Tuning an antibody Fv against a Pseudomonas DUF1799 protein

The target was a small DUF1799 domain-containing protein from an unclassified Pseudomonas, and the sequence used may be just one domain of it. Its site was a largely helical surface of aromatic and aliphatic side chains, bordered by charged residues and a loop near the N-terminus.

Target sequence: MTRADLPEVEHEVLADAWPAFRLFEAMSTQWRVGMGGAIGLDYSAIPPTASMLGMKRKEITEAFHDLRVMEAEALLIMSESK

Starting Fv: VH: QVQLQESGPGLVAPSQSLSITCTVSGFLLALSLVNWVRQPPGKGLEWLGMIFLRGYTSYNSALKSRLSISKDNSKSQVFLKMNSLHTDDTARYYCARFSVLGMSYWGQGTTLTVSS VL: DIVLTQSPASLSASVGETVTITCRASGNIDNYLAWYQQKQGKSPQLLVYYASNLADGVPSRFSGSGSGTQYSLKINSLQPEDFGSYYCQHIYKPPFTFGGGTKLEIK

Here is the predicted structure of the unmutated complex.
Amino acid sequence: MTRADLPEVEHEVLADAWPAFRLFEAMSTQWRVGMGGAIGLDYSAIPPTASMLGMKRKEITEAFHDLRVMEAEALLIMSESK
Amino acid sequence: QVQLQESGPGLVAPSQSLSITCTVSGFLLALSLVNWVRQPPGKGLEWLGMIFLRGYTSYNSALKSRLSISKDNSKSQVFLKMNSLHTDDTARYYCARFSVLGMSYWGQGTTLTVSS
Amino acid sequence: DIVLTQSPASLSASVGETVTITCRASGNIDNYLAWYQQKQGKSPQLLVYYASNLADGVPSRFSGSGSGTQYSLKINSLQPEDFGSYYCQHIYKPPFTFGGGTKLEIK
């Protein structure tokens, strides 16, 4: 994945992706790690983390796509720090 | 130690543009959400906008046509730009680090005066 | 945009009194409400997060309560250091609007 493969960030996109941001930040300790560094978020942690944030199941489902976009961008940023 | 520090021009003429820099340390800006807030003299706090990751942004609805927030992760700097300044834009401008717990870390703020 | 209506706008009270400040949201904010204290000439400081949790180092005479659209900050037995301005802010969904503020002054 390169920076050109990421979605273009638009004005007000964070407002639409706000539930995903809440999950992303709350899951900051839930990165799976391999030999080359972080691989991705541990999705099995999503239900308990979202529950602690007071998110309903529908909110989690709606947020999932945006969470994956944030995950992909964070992985790219972390790989560029190497 | 988490720190944020604002710097700006101090005095600007009406109709000109503002650029204020927030320099951060003690946390990784690239993965953090930073807010801008202003306070006119003797008045309340007004949220201006925020930036996260590469350029996820959100802006105050009344000001968004004049605001732009950007950042340079390599310099640990966030930039607030505002066009077409009015005297009503006279205020103290703050940057603050956000978390889902609220804004626990604030800069000291920098004063902007818009006057001819 | 969610609008926060904070009342009263100003309040005079004596040391030792108990005061309550209210914050009403124009829509449900699901306890995503923070309270800040601002002393004159200083940056705001977080007092309460998620409606009722005290931030680190905040005295127990402060308490937050409420749910849905109605929230309150209560200060028991006012001390001299409690005078200043107080703001509510929601962090439910951007934009993160502030209430208009309450100036708490010595009677």

Binder residues carry HC or LC for the heavy or light chain, and residues without a prefix belong to the target. Numbering is sequential along each chain and follows no antibody scheme. Every structure and every effect on binding described here was computed, and none was measured.

In the starting model, HC L33, HC M50, HC F52 and HC F98 gathered around L14, W18 and F21, while HC L31 and HC L53 lay against the helix running from M70 to I77. The light chain reached A15, W18 and R22. Each variant was built on the working design, the best one up to that point, and compared with it.

1. With HC L53R, LC Y92W and LC K93F introduced together, binding was predicted to weaken greatly. No reliable pose emerged, so there were no new contacts to read. HC L53, in CDR-H2, had packed against M70 and E73. In CDR-L3, LC Y92 had made a backbone hydrogen bond to W18, and LC K93 had only grazed A15 and W18. Arginine may have been a poor substitute for a packing leucine even with a glutamate nearby, but the three swaps could not be separated. The starting Fv remained the working design.

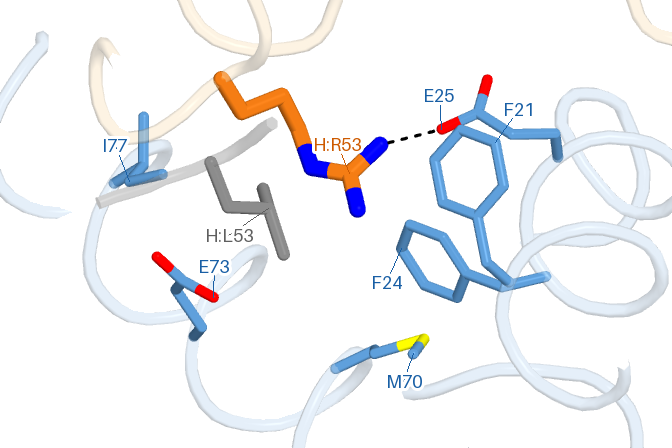
HC L53R beside target F21, F24, E25, M70, E73 and I77, with the old side chain in gray, the new one in orange and the target's residues in blue. Dashes in these pictures mark polar contacts in a single prediction; the discussion ignores those that don't recur across predictions.

2. Introducing HC L31A, HC L53D and LC F96Y sharply lowered the predicted affinity. Again the complex could not be placed with confidence. HC L31, in CDR-H1, had covered A74 and I77, and LC F96, in CDR-L3, had rested on W18. Alanine offers less nonpolar surface, aspartate would bring a negative charge toward E73, and tyrosine adds a hydroxyl that needs a partner. Any of these could have contributed, and none was kept.

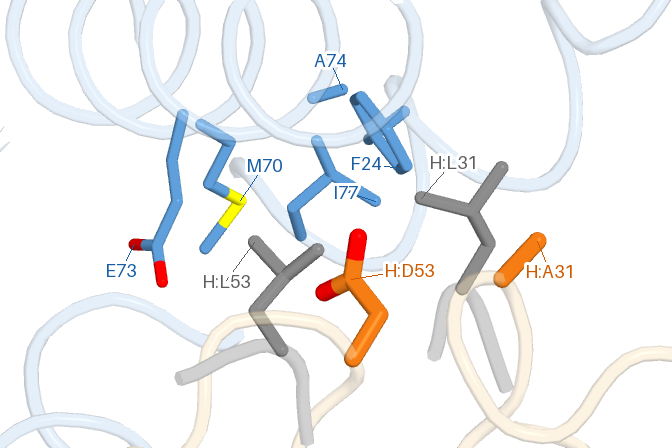
HC L53D and HC L31A, laid onto the earlier design's pose, with target F24, M70, E73, A74 and I77.

3. The HC F98V variant showed essentially unchanged binding in the prediction. The CDR-H3 phenylalanine had packed on W18 and F21, whereas valine only brushed E25, and HC L53 picked up A74. Losing an aromatic contact so cheaply suggested that this ring was not essential in the starting pose. With nothing gained, the phenylalanine stayed.

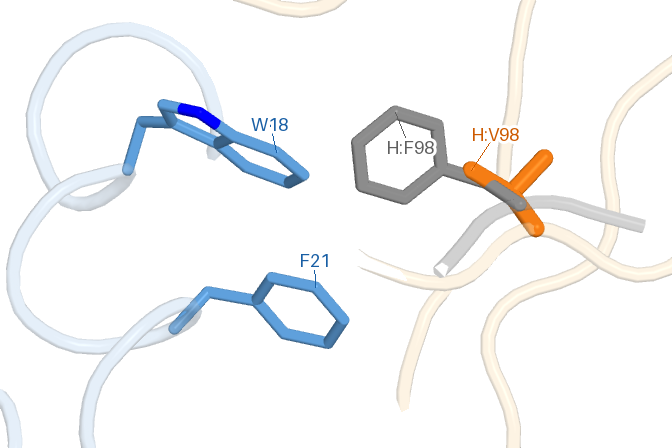
HC F98V with target W18 and F21.

4. For HC F52I, the computed verdict was improved binding. In CDR-H2, phenylalanine had touched L14, F21 and F24, and isoleucine held on to the two aromatics while the pose shifted. HC L31 moved from A74 to W31, HC L53 traded E73 for A74, and HC L33 left F21. HC G55 also formed a main-chain hydrogen bond with H11. The smaller, branched side chain probably let the loop settle differently against the target, so the benefit may have come from the whole rearrangement. This became the working design.

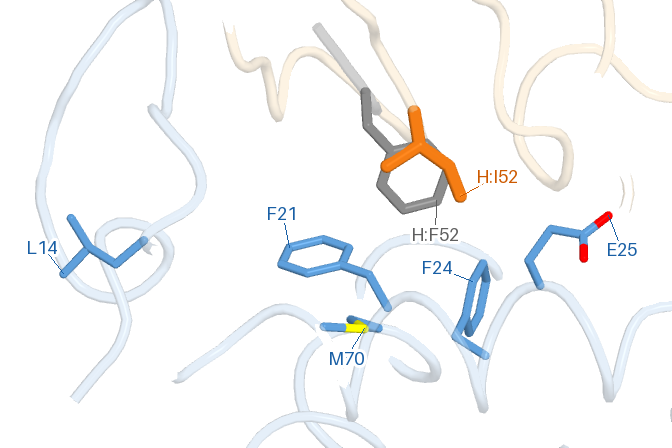
HC F52I with target L14, F21, F24, E25 and M70.

5. LC Y32V amounted to a downgrade in predicted binding. The CDR-L1 tyrosine had packed on R22 and the target's L53 and hydrogen-bonded to the backbone of that leucine. Valine, short and without a hydroxyl, hardly reached R22. The pose moved again, with HC L31 slipping from W31 back to A74 and HC I52 leaving F24. The tyrosine's reach and polar tip seemed to help hold this edge of the interface, and it was retained.

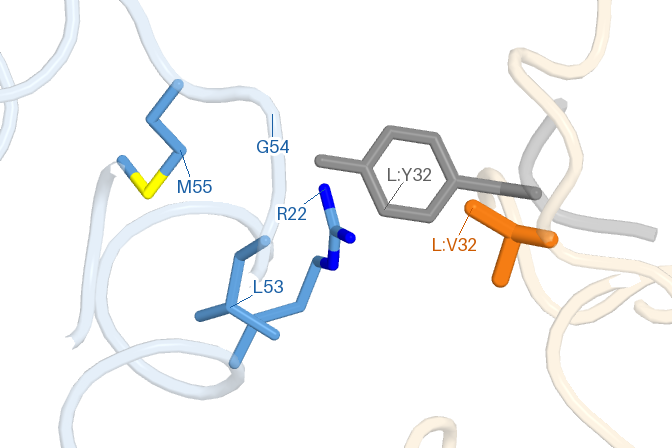
LC Y32V with target R22, L53, G54 and M55.

6. When HC L53M, LC Y50F and LC F96I went in together, binding was expected to weaken. Methionine kept F24 and A74 and touched E73, but gave up the leucine's contacts with M70 and I77. In CDR-L2, LC F50 packed on the target's L53 and G54 just as the tyrosine had. LC I96 lost the hold on W18, although HC F98 now reached that ring. The contacts pointed more toward HC 53 and LC 96 than toward LC 50, without settling the matter. All three swaps were dropped.

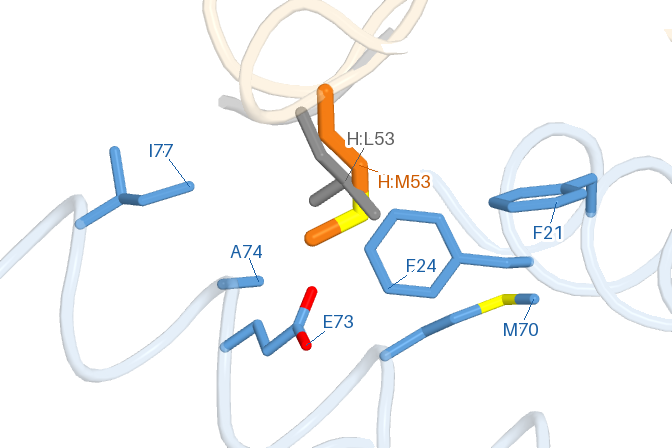
HC L53M with target F21, F24, M70, E73, A74 and I77.

7. Introducing HC L31I raised the predicted affinity. Leucine had been packing on W31 and M78, and isoleucine kept both while adding F24 and S28. HC L28 also came onto M78 and HC F98 onto W18, though LC I91 lost a backbone hydrogen bond to R22. The two isomers have the same size and similar hydrophobicity, so shape was the likely cause, with branching nearer the backbone fitting this patch more closely. The swap joined HC F52I in the working design.

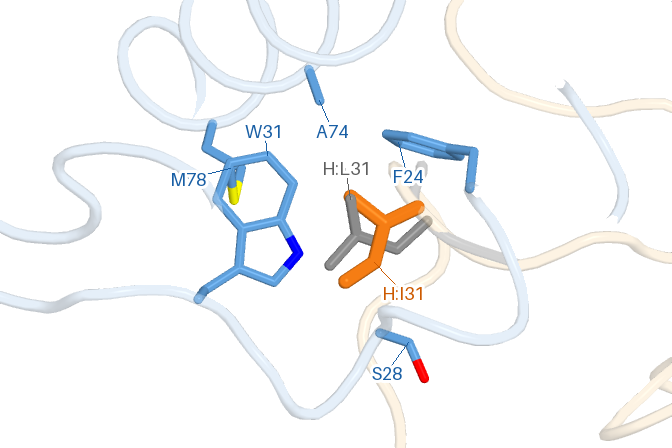
HC L31I with target F24, S28, W31, A74 and M78.

8. The HC R54K variant showed about the same modelled binding. The CDR-H2 arginine had formed a salt bridge with E80, packed on I77 and hydrogen-bonded to E73 through its backbone. Lysine instead lay against H11 and E73, and the bond from LC I91 to R22 returned. The salt bridge thus appeared dispensable, as ion pairs near solvent often are, although both residues were positive and the charge itself went untested. Arginine was left in place.

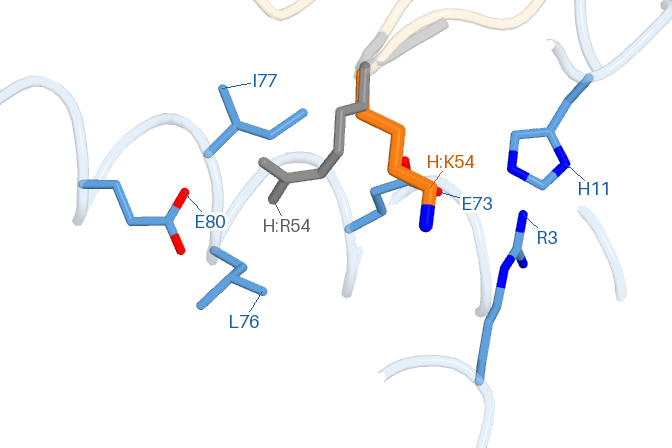
HC R54K with target R3, H11, E73, L76, I77 and E80.

9. With HC Y56Q, the computed verdict was much worse binding. This CDR-H2 tyrosine had packed on H11, F21 and E73 and hydrogen-bonded to E73, linking the target's N-terminal loop to its helices. Glutamine touched only E10. The disturbance spread to CDR-H1, where HC I31 lost F24 and S28 and HC A30 lost I77, and a few new contacts elsewhere did not compensate. Glutamine can make hydrogen bonds, but it presumably could not replace a broad ring that also holds a hydroxyl in position. The swap was discarded.

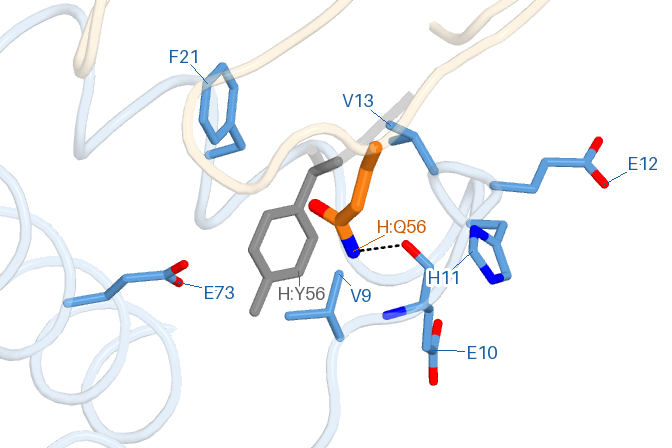
HC Y56Q with target V9, E10, H11, E12, V13, F21 and E73.

10. The combination of HC L28V, HC Y56L and LC F96G was a large downgrade in predicted binding. In CDR-H1, HC V28 no longer reached M78, and LC G96 had no side chain to offer W18. HC L56 kept F21 but lost H11 and E73. Nearby hydrogen bonds went too, from HC R54 to E73, HC G55 to H11 and HC T57 to E10. The loss could not be pinned on one swap, but it fitted the idea that HC 56 needed more than hydrophobicity. The working design was unchanged.

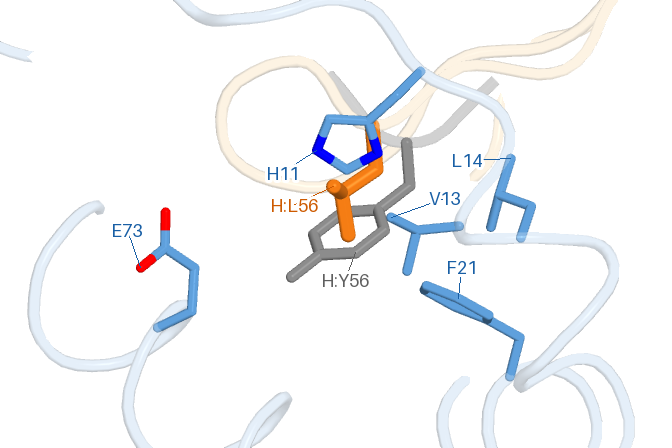
HC Y56L with target H11, V13, L14, F21 and E73.

11. With HC L53H alone, binding was predicted to weaken drastically. Leucine had sat among F24, M70, A74 and I77, and with histidine there was no dependable pose at all. Because this was a single swap, it showed directly how sensitive the position was. A flat, polar imidazole probably matched neither the shape nor the nonpolar character of that hollow. Leucine stayed.

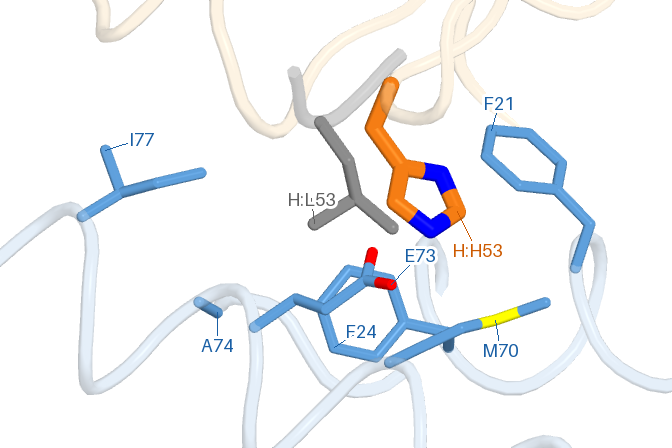
HC L53H with target F21, F24, M70, E73, A74 and I77.

12. Introducing HC L33I, HC G55D and HC M103L raised the computed affinity. In CDR-H1, HC I33 kept W18 and added E25. In CDR-H2, HC D55 preserved the main-chain bond to H11 and made a further hydrogen bond to it, despite sitting near the like charge of E73. HC 103, in CDR-H3, had no consistent target contact before or after. LC I91 regained its bond to R22 as LC Y92 lost one, while HC I52 left F24 and HC R54 lost its backbone bond to E73. The added packing and the firmer grip on H11 were plausible causes, but no swap was tested alone. All three entered the working design.

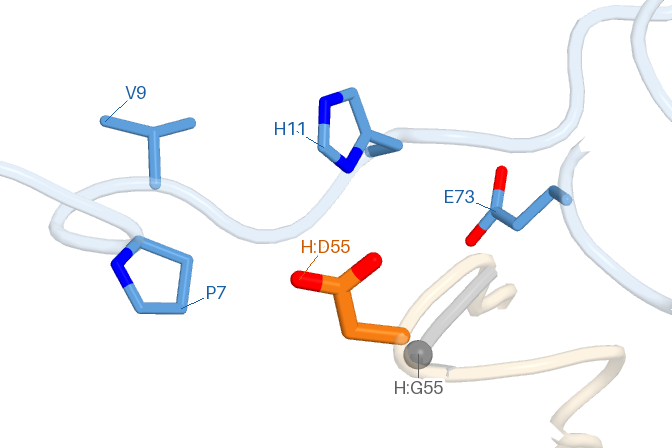
HC G55D with target P7, V9, H11 and E73.

13. The variant carrying HC L53F, HC L101Q and LC Y50R showed far poorer predicted binding. Phenylalanine kept F24 and M70 and reached F21, but abandoned E73, A74 and I77. In CDR-H3, HC Q101 lost the leucine's packing on R22 and the target's L53. LC R50 exchanged packing on G54 for a hydrogen bond to the target's L53 backbone, and HC R97 gained a salt bridge with E25. Meanwhile HC I31 came off F24 and S28, and HC L28 off M78. The new polar contacts apparently did not make up for the lost packing, though the share of each swap was unknown. None was carried forward.

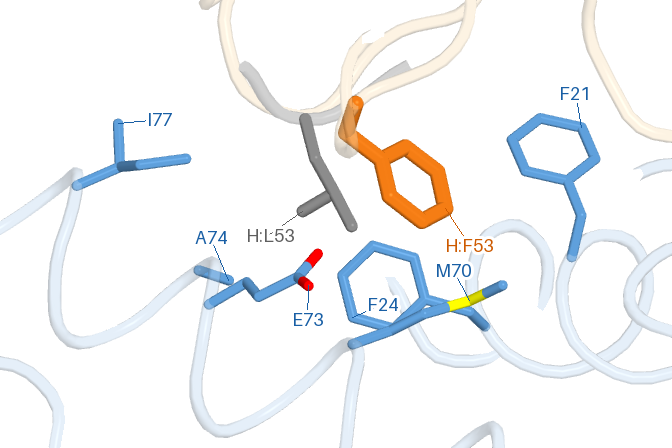
HC L53F with target F21, F24, M70, E73, A74 and I77.

14. For HC L101R, the computed verdict was worse binding. Leucine had lain against R22 and the target's L53, and arginine made no lasting contact. HC V100 moved onto A26 and the target's L53, but HC F98 lost E25 and LC Y50 lost G54. As glutamine had also disengaged here, the position seemed to prefer a nonpolar side chain, and repulsion from R22 may have added to arginine's difficulty. The leucine was kept.

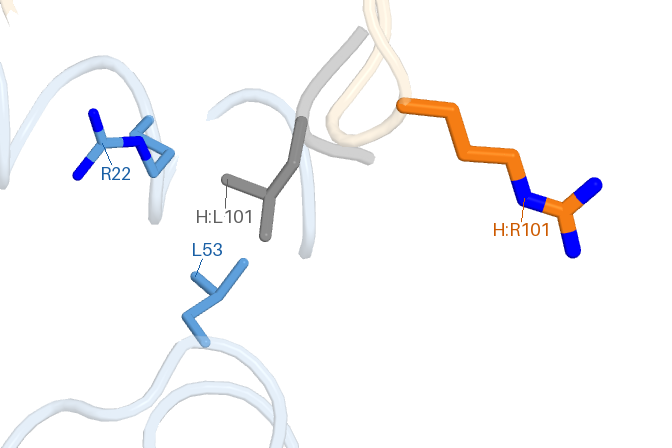
HC L101R with target R22 and L53.

15. LC Y92F was a neutral swap for predicted binding. Tyrosine and phenylalanine alike only skimmed W18 and R22, so the hydroxyl appeared to contribute little at this peripheral position. The working design kept its tyrosine.

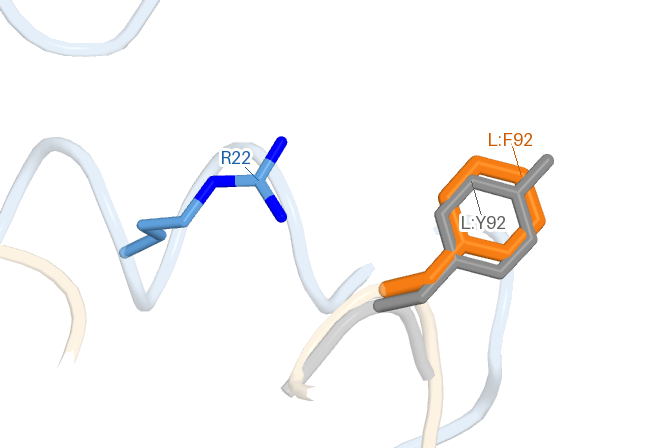
LC Y92F with target R22.

The best design overall was the one from variant 12, carrying HC L31I, HC L33I, HC F52I, HC G55D and HC M103L with the original light chain. It was predicted to bind far better than the starting Fv, and its interface was modelled with confidence.

Final Fv: VH: QVQLQESGPGLVAPSQSLSITCTVSGFLLAISIVNWVRQPPGKGLEWLGMIILRDYTSYNSALKSRLSISKDNSKSQVFLKMNSLHTDDTARYYCARFSVLGLSYWGQGTTLTVSS VL: DIVLTQSPASLSASVGETVTITCRASGNIDNYLAWYQQKQGKSPQLLVYYASNLADGVPSRFSGSGSGTQYSLKINSLQPEDFGSYYCQHIYKPPFTFGGGTKLEIK

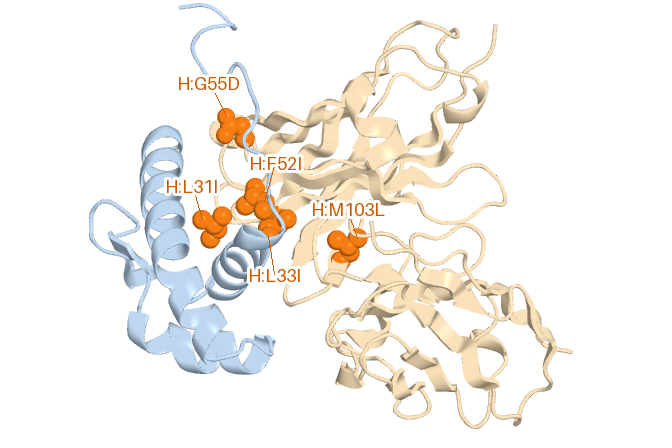
The whole final complex, with the target in pale blue, the binder in pale orange and the side chains that differ from the start as orange spheres.

The predictions favored closely fitted aliphatic side chains against this target's helices: isoleucine at HC 31 on F24, S28, W31 and M78, isoleucine at HC 52 on F21, and leucine at HC 53 between F24 and the helix from M70 to I77. They favored tyrosine where packing and a hydrogen bond were needed together, at HC 56 across H11, F21 and E73 and at LC 32 against R22 and the target's L53. Leucine suited HC 101 beside those same two residues. Support for HC I33, HC D55 and HC L103 came only as a group, and the case for keeping LC F96 on W18 also rested on combined swaps. HC 54, HC 98 and LC 92 each tolerated the one single swap tried there. The predictions argued against replacing HC L53, since every variant that did so fared worse, against trading either key tyrosine for a smaller residue, and against giving up nonpolar packing for polar or charged side chains.